# Dressing the edge of a pilin chaperone

Let's start with a lysine. It sits close enough to an arginine that a single acid on a binder can reach both, and that positive pair is the most distinctive thing about this site. The target is a periplasmic pilin chaperone from Burkholderiales, one of the proteins that escort pilus subunits before assembly.

Target sequence: MKLFSRLASVAVLLAVIQGFGPQARASVVIAGTRVVYNQSDSEVTVKLTNNGKLPGLTKVWIDKGDADAKPDTIDVPFTINPPMMRIDPGKSQTLRIMSTGEPLPGDAESVLYLNVLEVPPKPTGDEASANQLQLAFRTRIKFFYRPTSLKGQASDAPEAIVWHLKREGGKNLLVADNPTQYHVSFDRVQLTDGAHTAQFTDGGMVGPGESKAFPLKGELPAAGAKVRYTAINDYGGPQTGDATLAP

Starting binder, a 66-residue minibinder: MNKKDMLKEIYIKFRTKDGKGKEKEVEGTLRMKMNSDGKYDFTIVKGDKEAIEIVEKVAKKLKKMF

Predicted structure:
């Protein structure tokens, strides 16, 4: 049932949406797609840049993995300075993020999430304010905390994944077992023999010591298939590799 | 590539009038996820049941912009 199919309401909504063209997208961008905080760091910095034409009121916070947790209720062992700012067009703001010293596990990388909420200023125009569309934009990126005691390097973790093929409930699952102390993020994973490829392209992450199943789509290769993956490195770039299936 | 690795949400607030001419505020939350084609898919995470159609129309328009 369409509640707002009436001509006047639809026309006003379409006009407001049309006015938001390219300028209606989020103006404040984060430099990078993840943050790495090494335990040895006294602070890390994250640059926010306003690439838009309007100033944006910006609020930032870190969450523990619950994307829906209210910022005021979250207790994490980090502080951000400043936690709130106005960023004018063409300007940048550097966030300084520091550990409070409260402990996180020392035997594995932890994942938290940095949030940036941008609220654009309200348009002017008193008569249209009753029908005005207001948007706020949230970007949430991974924030990795790395203890000093971890073995090896994060860059080697994708190659250490042990891959299994499993069939469950009529689904073919490519299972990643992560024996490392790091998280491994994948853009895609494929099982291929060169002629046939079954793949998972929605993205995913497997945590330290954890297993993650990726449901494959496409024609399953026969014998001699290999895994081809694209992982996401510390800089947000692709890291491709091949692996064999374990028995 | 790296854009699959982040979560994006859009909070929507739209002021309108009901069938009696009274002011009404519609709220919704869209979650954006980049698909394999490099385009964004939108999911409605939160929205008023009576106004879900408006939130869907906004989502459709925003999808064309991204």
């Amino acid at each position: 049932m369409k509640l707002f199919s009436r001509l006047a309401s639809v026309a006003v909504l379409l006009a407001v949406i049309q006015g938001f063209g390219p300028q209606a997208r989020a103006s404040v961008v984060i430099a990078g797609t993840r943050v790495v905080y090494n335990q040895s760091d006294s602070e890390v910095t994250v640059k926010l840049t306003n690439n838009g034409k309007l100033p944006g009121l910006t609020k930032v916070w870190i969450d523990k993995g619950d994307a829906d947790a209210k910022p005021d209720t979250i207790d994490v062992p980090f502080t951000i300075n400043p936690p709130m700012m106005r960023i004018d067009p063409g300007k940048s703001q550097t966030l300084r993020i520091m550990s409070t010293g409260e402990p996180l596990p020392g035997d594995a990388e932890s994942v938290l999430y940095l949030n940036v909420l941008e609220v654009p200023p309200k348009p002017t125009g008193d008569e249209a304010s009753a029908n005005q569309l207001q948007l706020a934009f949230r970007t949430r990126i991974k924030f990795f905390y790395r203890p000093t005691s971890l073995k090896g390097q994060a860059s080697d973790a994708p190659e250490a994944i042990v891959w299994h093929l499993k069939r469950e409930g009529g689904k073919n699952l490519l299972v990643a077992d992560n024996p490392t102390q790091y998280h491994v993020s994948f853009d895609r994973v494929q099982l291929t023999d060169g002629a046939h490829t079954a793949q998972f392209t929605d993205g995913g992450m497997v945590g330290p010591g954890e297993s993650k199943a990726f449901p494959l789509k496409g024609e399953l290769p026969a014998a001699g298939a290999k895994v081809r993956y694209t992982a996401i490195n510390d800089y947000g770039g692709p890291q491709t590799g091949d692996a064999t299936l374990a028995p | 590539m790296n854009k699959k690795d982040m979560l994006k949400e859009i909070y929507i607030k739209f002021r309108t009038k009901d069938g009696k001419g009274k002011e009404k505020e519609v709220e919704g939350t869209l979650r954006m996820k980049m698909n394999s084609d490099g385009k964004y898919d939108f999911t409605i995470v939160k929205g008023d049941k009576e106004a879900i159609e408006i939130v869907e129309k906004v989502a459709k328009k925003l999808k064309k912009m991204f």

The lysine is K142 and the arginine R34, and binder D5 bridged to both. Behind D5, the binder's first strand paired, backbone to backbone, with target residues 132 to 140, and its helix lay over L13, I17 and F20. Everything here is computed: a structure prediction model's interface score, not a laboratory assay, decided each outcome.

Each step tried several substitutions at once on the parent sequence, the best design so far. Try guessing each result before I give it.

## D5P + E9V + K17Q + E53H

This step changed the loop acid D5, strand residues E9 and K17, and helix residue E53. Affinity for the target following these substitutions was predicted to decrease greatly, so the parent sequence stayed. D5 had bridged to R34 and K142, and E9 to R138; K17 and E53 had no steady contact. The variant gave no reliable complex, so its new contacts can't be read. Losing two acids that faced basic residues may have contributed.

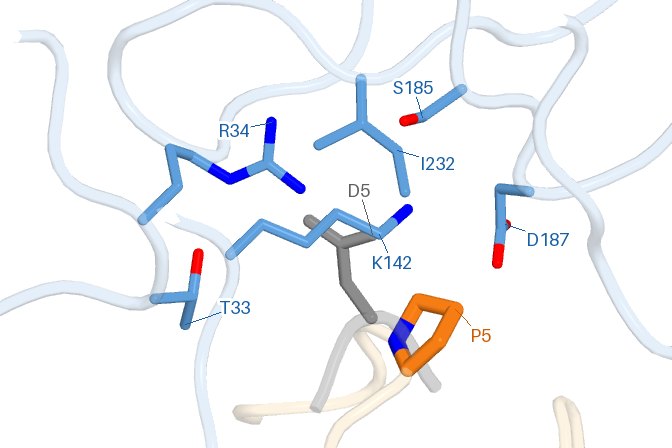
Close-up of D5P, with the old side chain in gray, the new one in orange and target residues T33, R34, K142, S185, D187 and I232 in blue. In every panel, a dashed line is a polar contact in that particular model; a bond that most other predictions lack is treated as absent in the text.

## L7Y + K8Q + T16M + K33Y

Three of these sat on the first strand, and K33 on the second. The variant probably binds the target much worse, by prediction, and the parent sequence stayed. Y7 kept its backbone pairing with R140 and added a hydrogen bond there; Q8 still bonded to T139. Y33 lost K33's contact with D202, and M16 found nothing steady. The binder also shifted, and F14 came away from L13 and Q132. These contacts don't account for so large a drop.

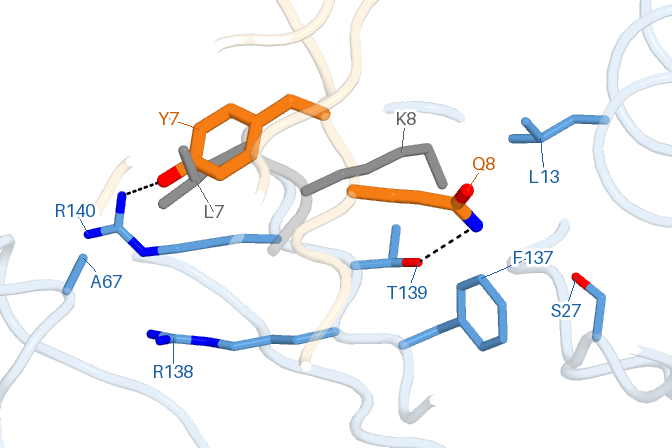
Close-up of L7Y and K8Q, with target residues L13, S27, A67, F137, R138, T139 and R140.

## M1L + I12L + R15K + F66Y

Here the substitutions fell at the two ends of the chain and on the first strand. Target engagement was predicted to improve relative to the parent sequence, and all four were carried forward. L1 settled against G32 and T33, where M1 had held nothing steady. L12 kept L135 and added L133. Y66 stayed on R25 and gained a hydrogen bond to the backbone of A24. K15, however, lost its backbone pairing with Q132. The extra nonpolar contact is a plausible reason for the gain.

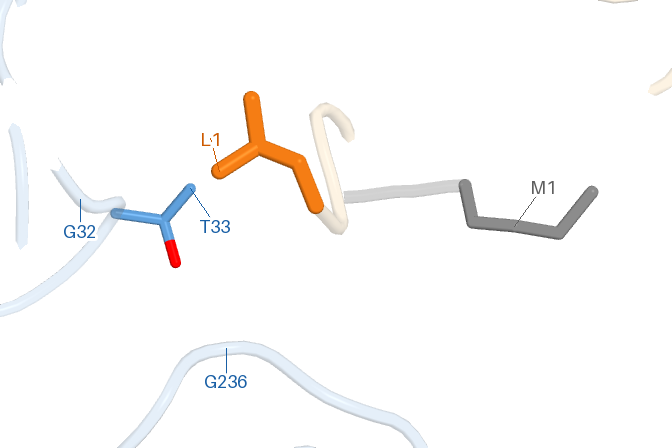
Close-up of M1L, the old binder laid onto the new pose, with target residues G32, T33 and G236.

## L7F + F14L + K33N + K61E

Two strand-one residues, K33 and the helix's K61 changed next. Affinity following this step was predicted to decrease greatly, and the parent sequence stayed. F7 and L14 kept their predecessors' contacts with R140 and L133, and position 33 had no steady contact before or after. The visible loss was at 61: lysine had covered I17 and F20 and bonded to I17's backbone, while glutamate only grazed I17. That may matter, but the substitutions came together.

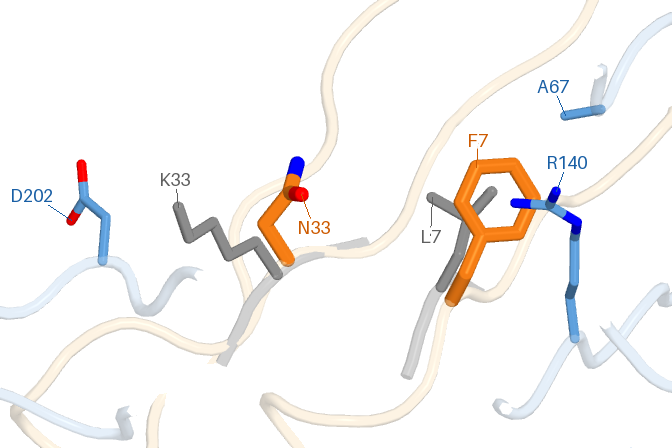
Close-up of L7F and K33N, with target residues A67, R140 and D202.

## K4Y + L12K + K13N + K17V

This step took the loop's K4 and three strand-one residues. The variant probably binds the target much worse, by prediction, so the parent sequence stayed. K4 had bridged to D187 and bonded to T201's backbone, L12 had covered L133 and L135, and K13 had paired with Q134 through its backbone. No trustworthy complex came back to compare. A likely problem is polarity: L12K set a charge before two leucines.

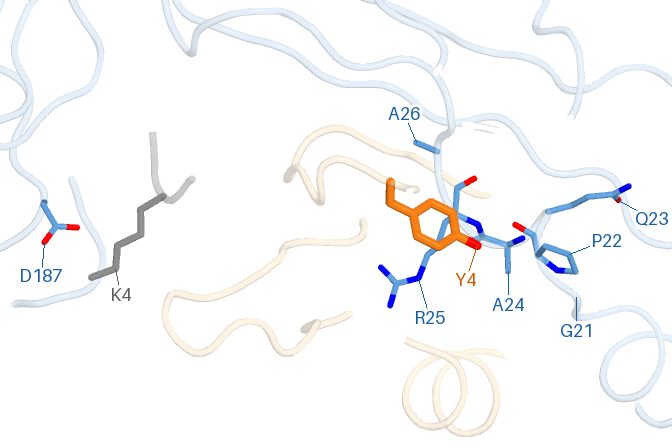
Close-up of K4Y, the variant laid onto the earlier design's pose, with target residues G21, P22, Q23, A24, R25, A26 and D187.

## L1Y + K4N + D5A + E9F

Now came three loop residues and E9 on the strand. Target engagement was predicted to be reduced relative to the parent sequence, which stayed. Y1 lost L1's hold on G32 and T33. N4 still hydrogen-bonded to D187, but without a salt bridge. A5 gave up R34 and K142 and touched only T33. F9 leaned on R138 in place of E9's salt bridge. Removing so many charges opposite charged partners probably cost something.

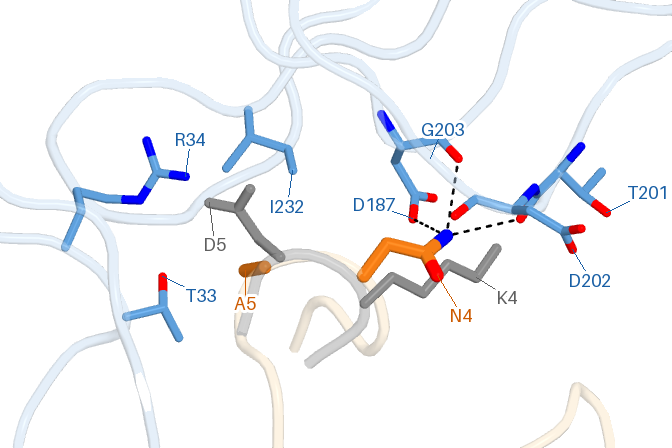
Close-up of K4N and D5A, with target residues T33, R34, D187, T201, D202, G203 and I232.

## L1S + F14Q + K15Y + I54L

The loop, the strand and the helix each contributed here. Affinity following these substitutions was predicted to decrease, and the parent sequence stayed. Y15 gained backbone pairing with N131 and Q132 and lay against Q134. Yet S1 lost G32 and T33, Q14 held L133 only lightly, and L54 made no more than a light contact. On the helix, K57 left L13 and V58 left F20. Polar side chains at 1 and 14 may simply suit nonpolar contacts poorly.

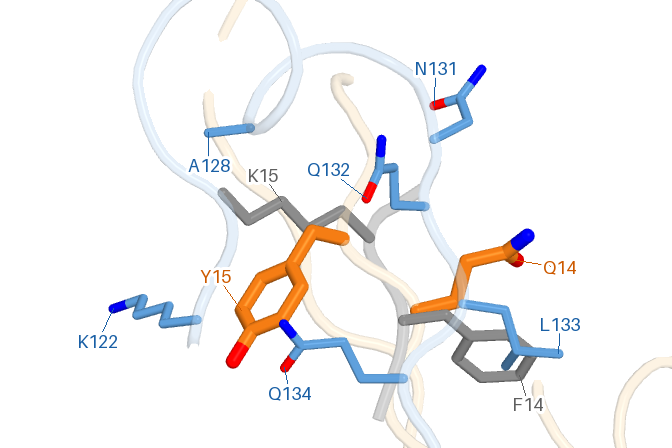
Close-up of K15Y and F14Q, the old binder laid onto the new pose, with target residues K122, A128, N131, Q132, L133 and Q134.

## K4R + E9D + K13R + I54L

Three of these kept the charge they replaced, and I54L returned from the previous step. The variant probably binds the target better, by prediction, and all four substitutions joined the parent sequence. R4 kept the bridge to D187 and the bond to T201's backbone. D9 and R13 kept their backbone pairing, though D9 lost E9's bridge to R138. L54 now rested on L13. Elsewhere, K46 bridged to D68 and K33 bonded to D202's backbone. Those added polar contacts may explain the gain.

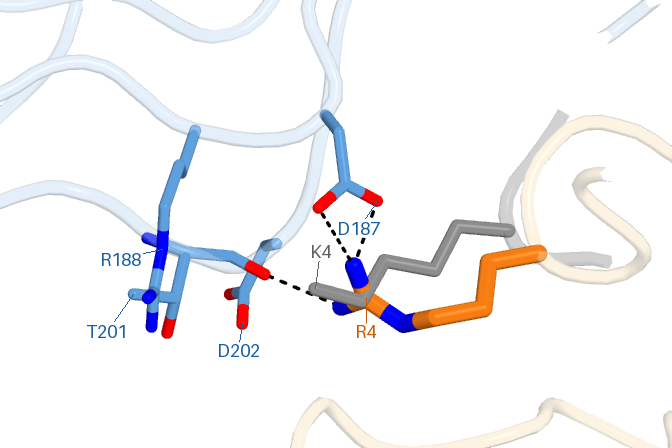
Close-up of K4R, with target residues D187, R188, T201 and D202.

## L7H + R13E + K33F + V58Y

This step changed two residues on the first strand, one on the second and one on the helix. Target engagement was predicted to be much reduced relative to the parent sequence, which stayed. H7 held R140 as leucine had, and E13 even gained a bridge to target R6. F33 lost the bond to D202's backbone, and Y58 moved from I17 to F20 and L135. The binder shifted as well. The contacts leave the size of this loss unexplained.

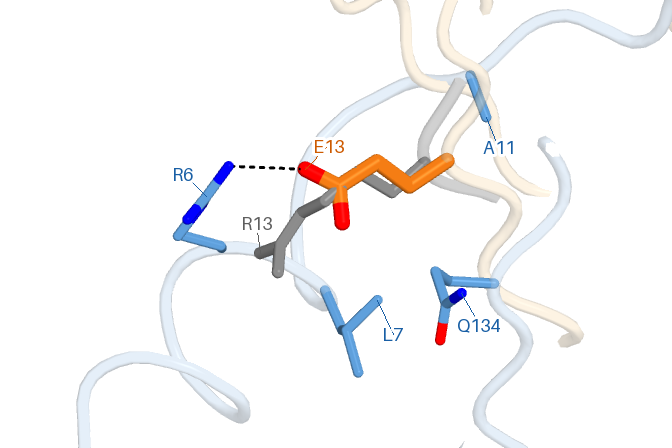
Close-up of R13E, with target residues R6, L7, A11 and Q134.

## L1Y + N2Q + T16V + L62Y

L1Y came back, now with a loop, a strand and a helix partner. Affinity following this step was predicted to increase, and all four became part of the parent sequence. Y1 lay against P238. Q2 touched T33 and G236 but lost N2's bond to D187 and its backbone pairing with G236. V16 reached V12, where T16 had held nothing steady. Y62 covered F20 and A24 and bonded to A24's backbone. Larger, less polar surfaces probably helped.

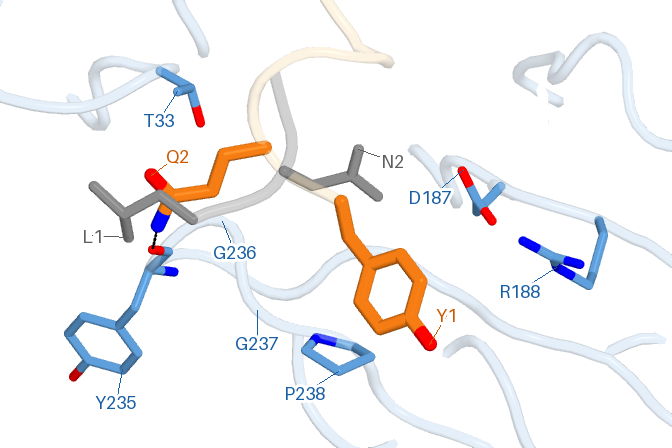
Close-up of N2Q and L1Y, with target residues T33, D187, R188, Y235, G236, G237 and P238.

## R4Y + R13F + S36Q + K46S

Three basic residues and one serine were replaced. The variant probably binds the target worse, by prediction, and the parent sequence stayed. Y4 kept T201's backbone and lay against D187 and D202, but the salt bridge was gone. S46 lost its bridge to D68. F13 and Q36 each added a contact, with Q134 and T201's backbone. The binder shifted, and part of the helix left L13 and F20. Two lost salt bridges are a reasonable suspect.

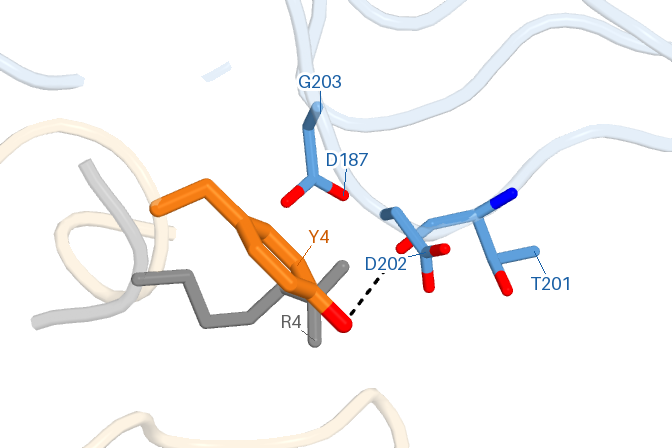
Close-up of R4Y, with target residues D187, T201, D202 and G203.

## D5V + S36I + K61E + Y66H

D5 and K61 were both revisited here. Target engagement was predicted to be much reduced relative to the parent sequence, which stayed. V5 kept I232 but lost R34 and K142. I36 traded T201 for D187 and P238. E61 left I17 and F20 for L14, and H66 let go of R25. New bridges formed, D9 to R138 and R31 to D68, in a shifted complex. Losing the acid opposite two basic residues probably hurt.

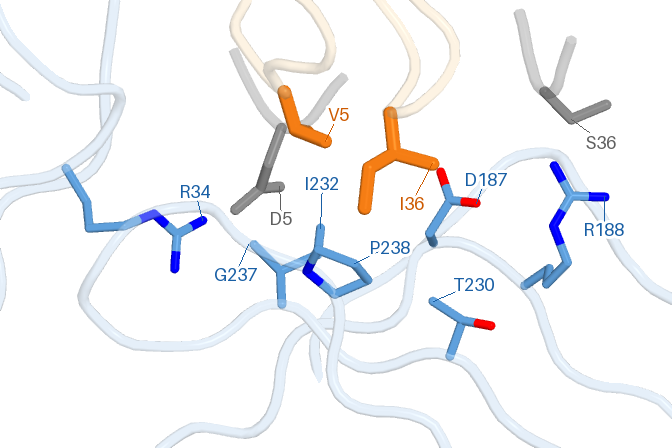
Close-up of D5V and S36I, with target residues R34, D187, R188, T230, I232, G237 and P238.

## I10K + L54A + V58I + Y62S

One strand residue and three helix residues changed. Affinity following these substitutions was predicted to decrease greatly, and the parent sequence stayed. K10 still touched F137, and I58 kept F20 while adding Q132. A54 and S62 held nothing steady, so V12, A24 and a backbone bond were given up. The binder moved, and F14 lost L133. The smaller side chains at 54 and 62 may have left too little surface.

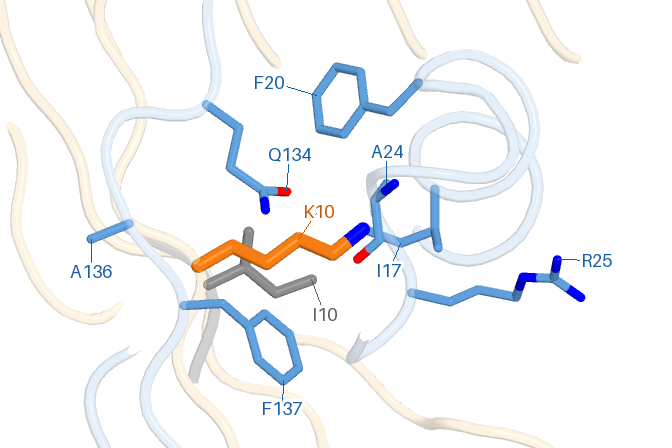
Close-up of I10K, with target residues I17, F20, A24, R25, Q134, A136 and F137.

## Q2M + F14M + K33R + K57A

This step ran from the loop through both strands to the helix. The variant probably binds the target worse, by prediction, so the parent sequence stayed. M2 gained plenty: D187, I232, G237, P238 and backbone pairing with G236. M14 kept L133 but swapped V16 for N131 and Q132. R33 lost its bond to D202's backbone, and A57 lost L13. Perhaps those losses outweighed the gain at 2; the smaller A57 offered less to the helix contact.

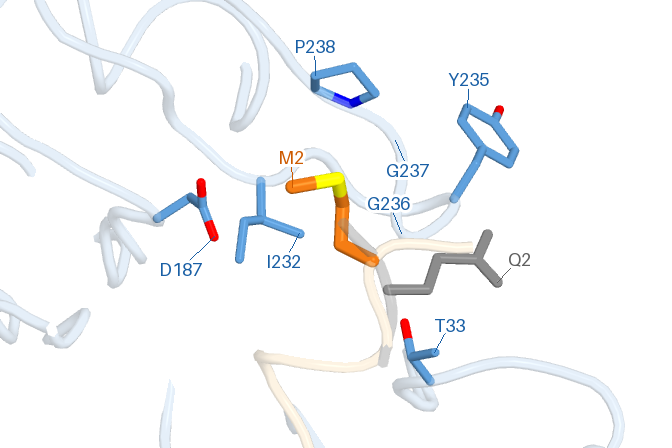
Close-up of Q2M, with target residues T33, D187, I232, Y235, G236, G237 and P238.

## D5E + I10A + R13T + Y62M

Here D5 kept its charge but grew longer. Target engagement was predicted to be reduced relative to the parent sequence, which stayed. E5 held R34, K142 and I232 and added a hydrogen bond to S185. A10 still met F137, and T13 kept its backbone pairing. M62 held F20 and reached F137 but lost A24 and its backbone bond. The lost tyrosine bond is one possible reason; nothing in E5's contacts points to a fault.

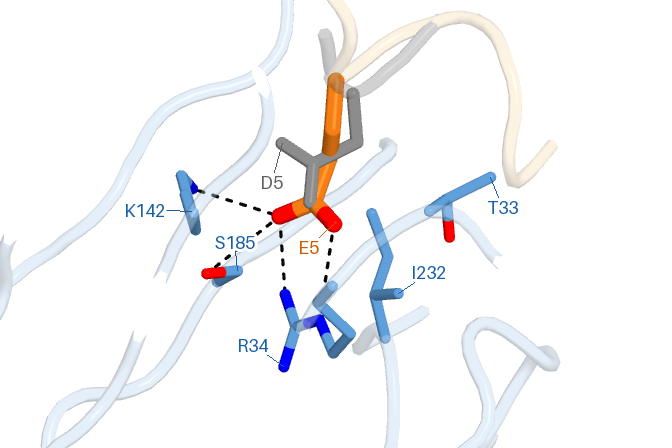
Close-up of D5E, with target residues T33, R34, K142, S185 and I232.

## R4W + K8S + R13I + F14A

R4 changed along with three strand-one residues. Affinity following this step was predicted to decrease greatly, and the parent sequence stayed. W4 moved to I232, abandoning D187 and T201's backbone. S8 only skimmed T139, and A14 lost V16 and most of its hold on L133. I13 kept its backbone pairing. The binder shifted, and Y62 left F20. Lost charge at 4 and lost size at 14 both plausibly counted.

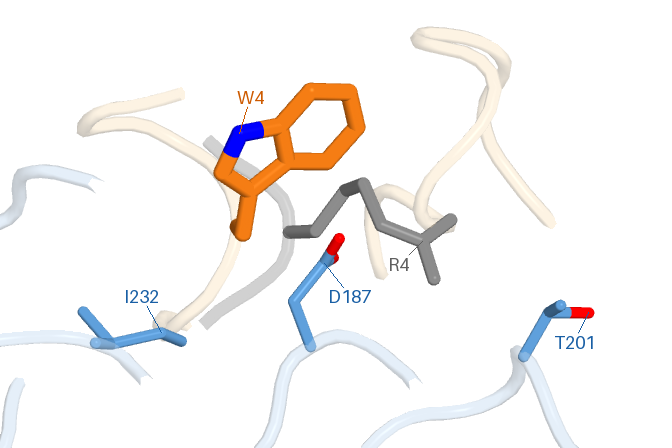
Close-up of R4W, with target residues D187, T201 and I232.

## Y1L + V16T + K33R + Y66K

Two of these, Y1L and V16T, partly retraced earlier changes. The variant probably binds the target worse, by prediction, and the parent sequence stayed. L1 had only a light contact with G236 in place of P238. T16 lost V12, R33 lost D202's backbone, and K66 lost R25. The binder shifted, and K57 and V58 left L13 and F20. Y66K also put a positive charge where the neighbor, R25, was already positive, which may have been unfavorable.

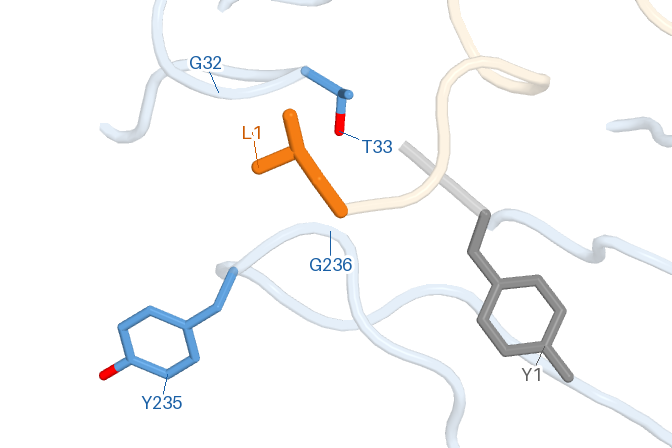
Close-up of Y1L, the old binder laid onto the new pose, with target residues G32, T33, Y235 and G236.

## What this target wants from a binder

The best design was therefore the parent sequence set by L1Y + N2Q + T16V + L62Y, and it was predicted to bind far better than the starting binder.

Best design: YQKRDMLKDIYLRFKVKDGKGKEKEVEGTLRMKMNSDGKYDFTIVKGDKEAIELVEKVAKKYKKMY

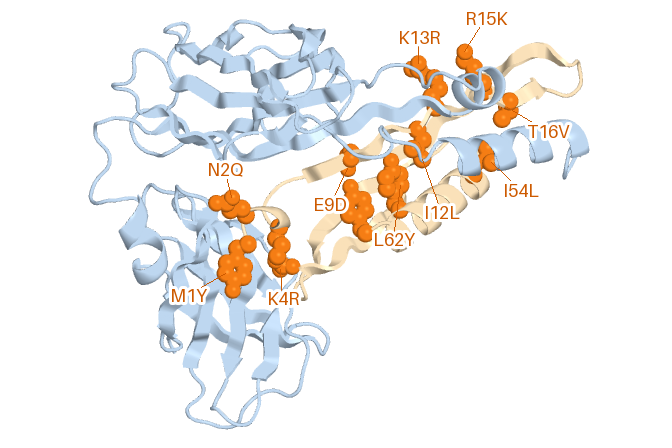
The whole final complex, target in pale blue and binder in pale orange, with the side chains that differ from the start as orange spheres.

So what do the predictions favor? At position 5, an acid facing R34 and K142: every set that removed it fared worse. Glutamate kept the contacts, but its set also lost, so aspartate remains the safer choice. At position 4, they favor a positive charge facing D187; lysine and arginine both served, while the sets with tyrosine, asparagine or tryptophan lost. K46, opposite D68, looks similar on thinner evidence.

Along the first strand, backbone pairing carries much of the contact and survived many side-chain changes, so pairing alone is not enough. Keep leucine at 7, although the contacts don't show why its replacements fared so badly. Keep nonpolar side chains at 10, 12 and 16, and phenylalanine at 14, where leucine, glutamine, methionine and alanine all appeared in losing sets.

On the helix, the predictions favor leucine at 54, lysine at 57 and 61, valine at 58 and tyrosine at 62, over L13, I17, F20 and A24. Tyrosine also suits 66, beside R25. Avoid glutamate at 61, which appeared in two heavily losing sets, and avoid trimming 54 or 62 to something small. Since substitutions always came in groups, treat each of these as a strong hint, not a proven rule.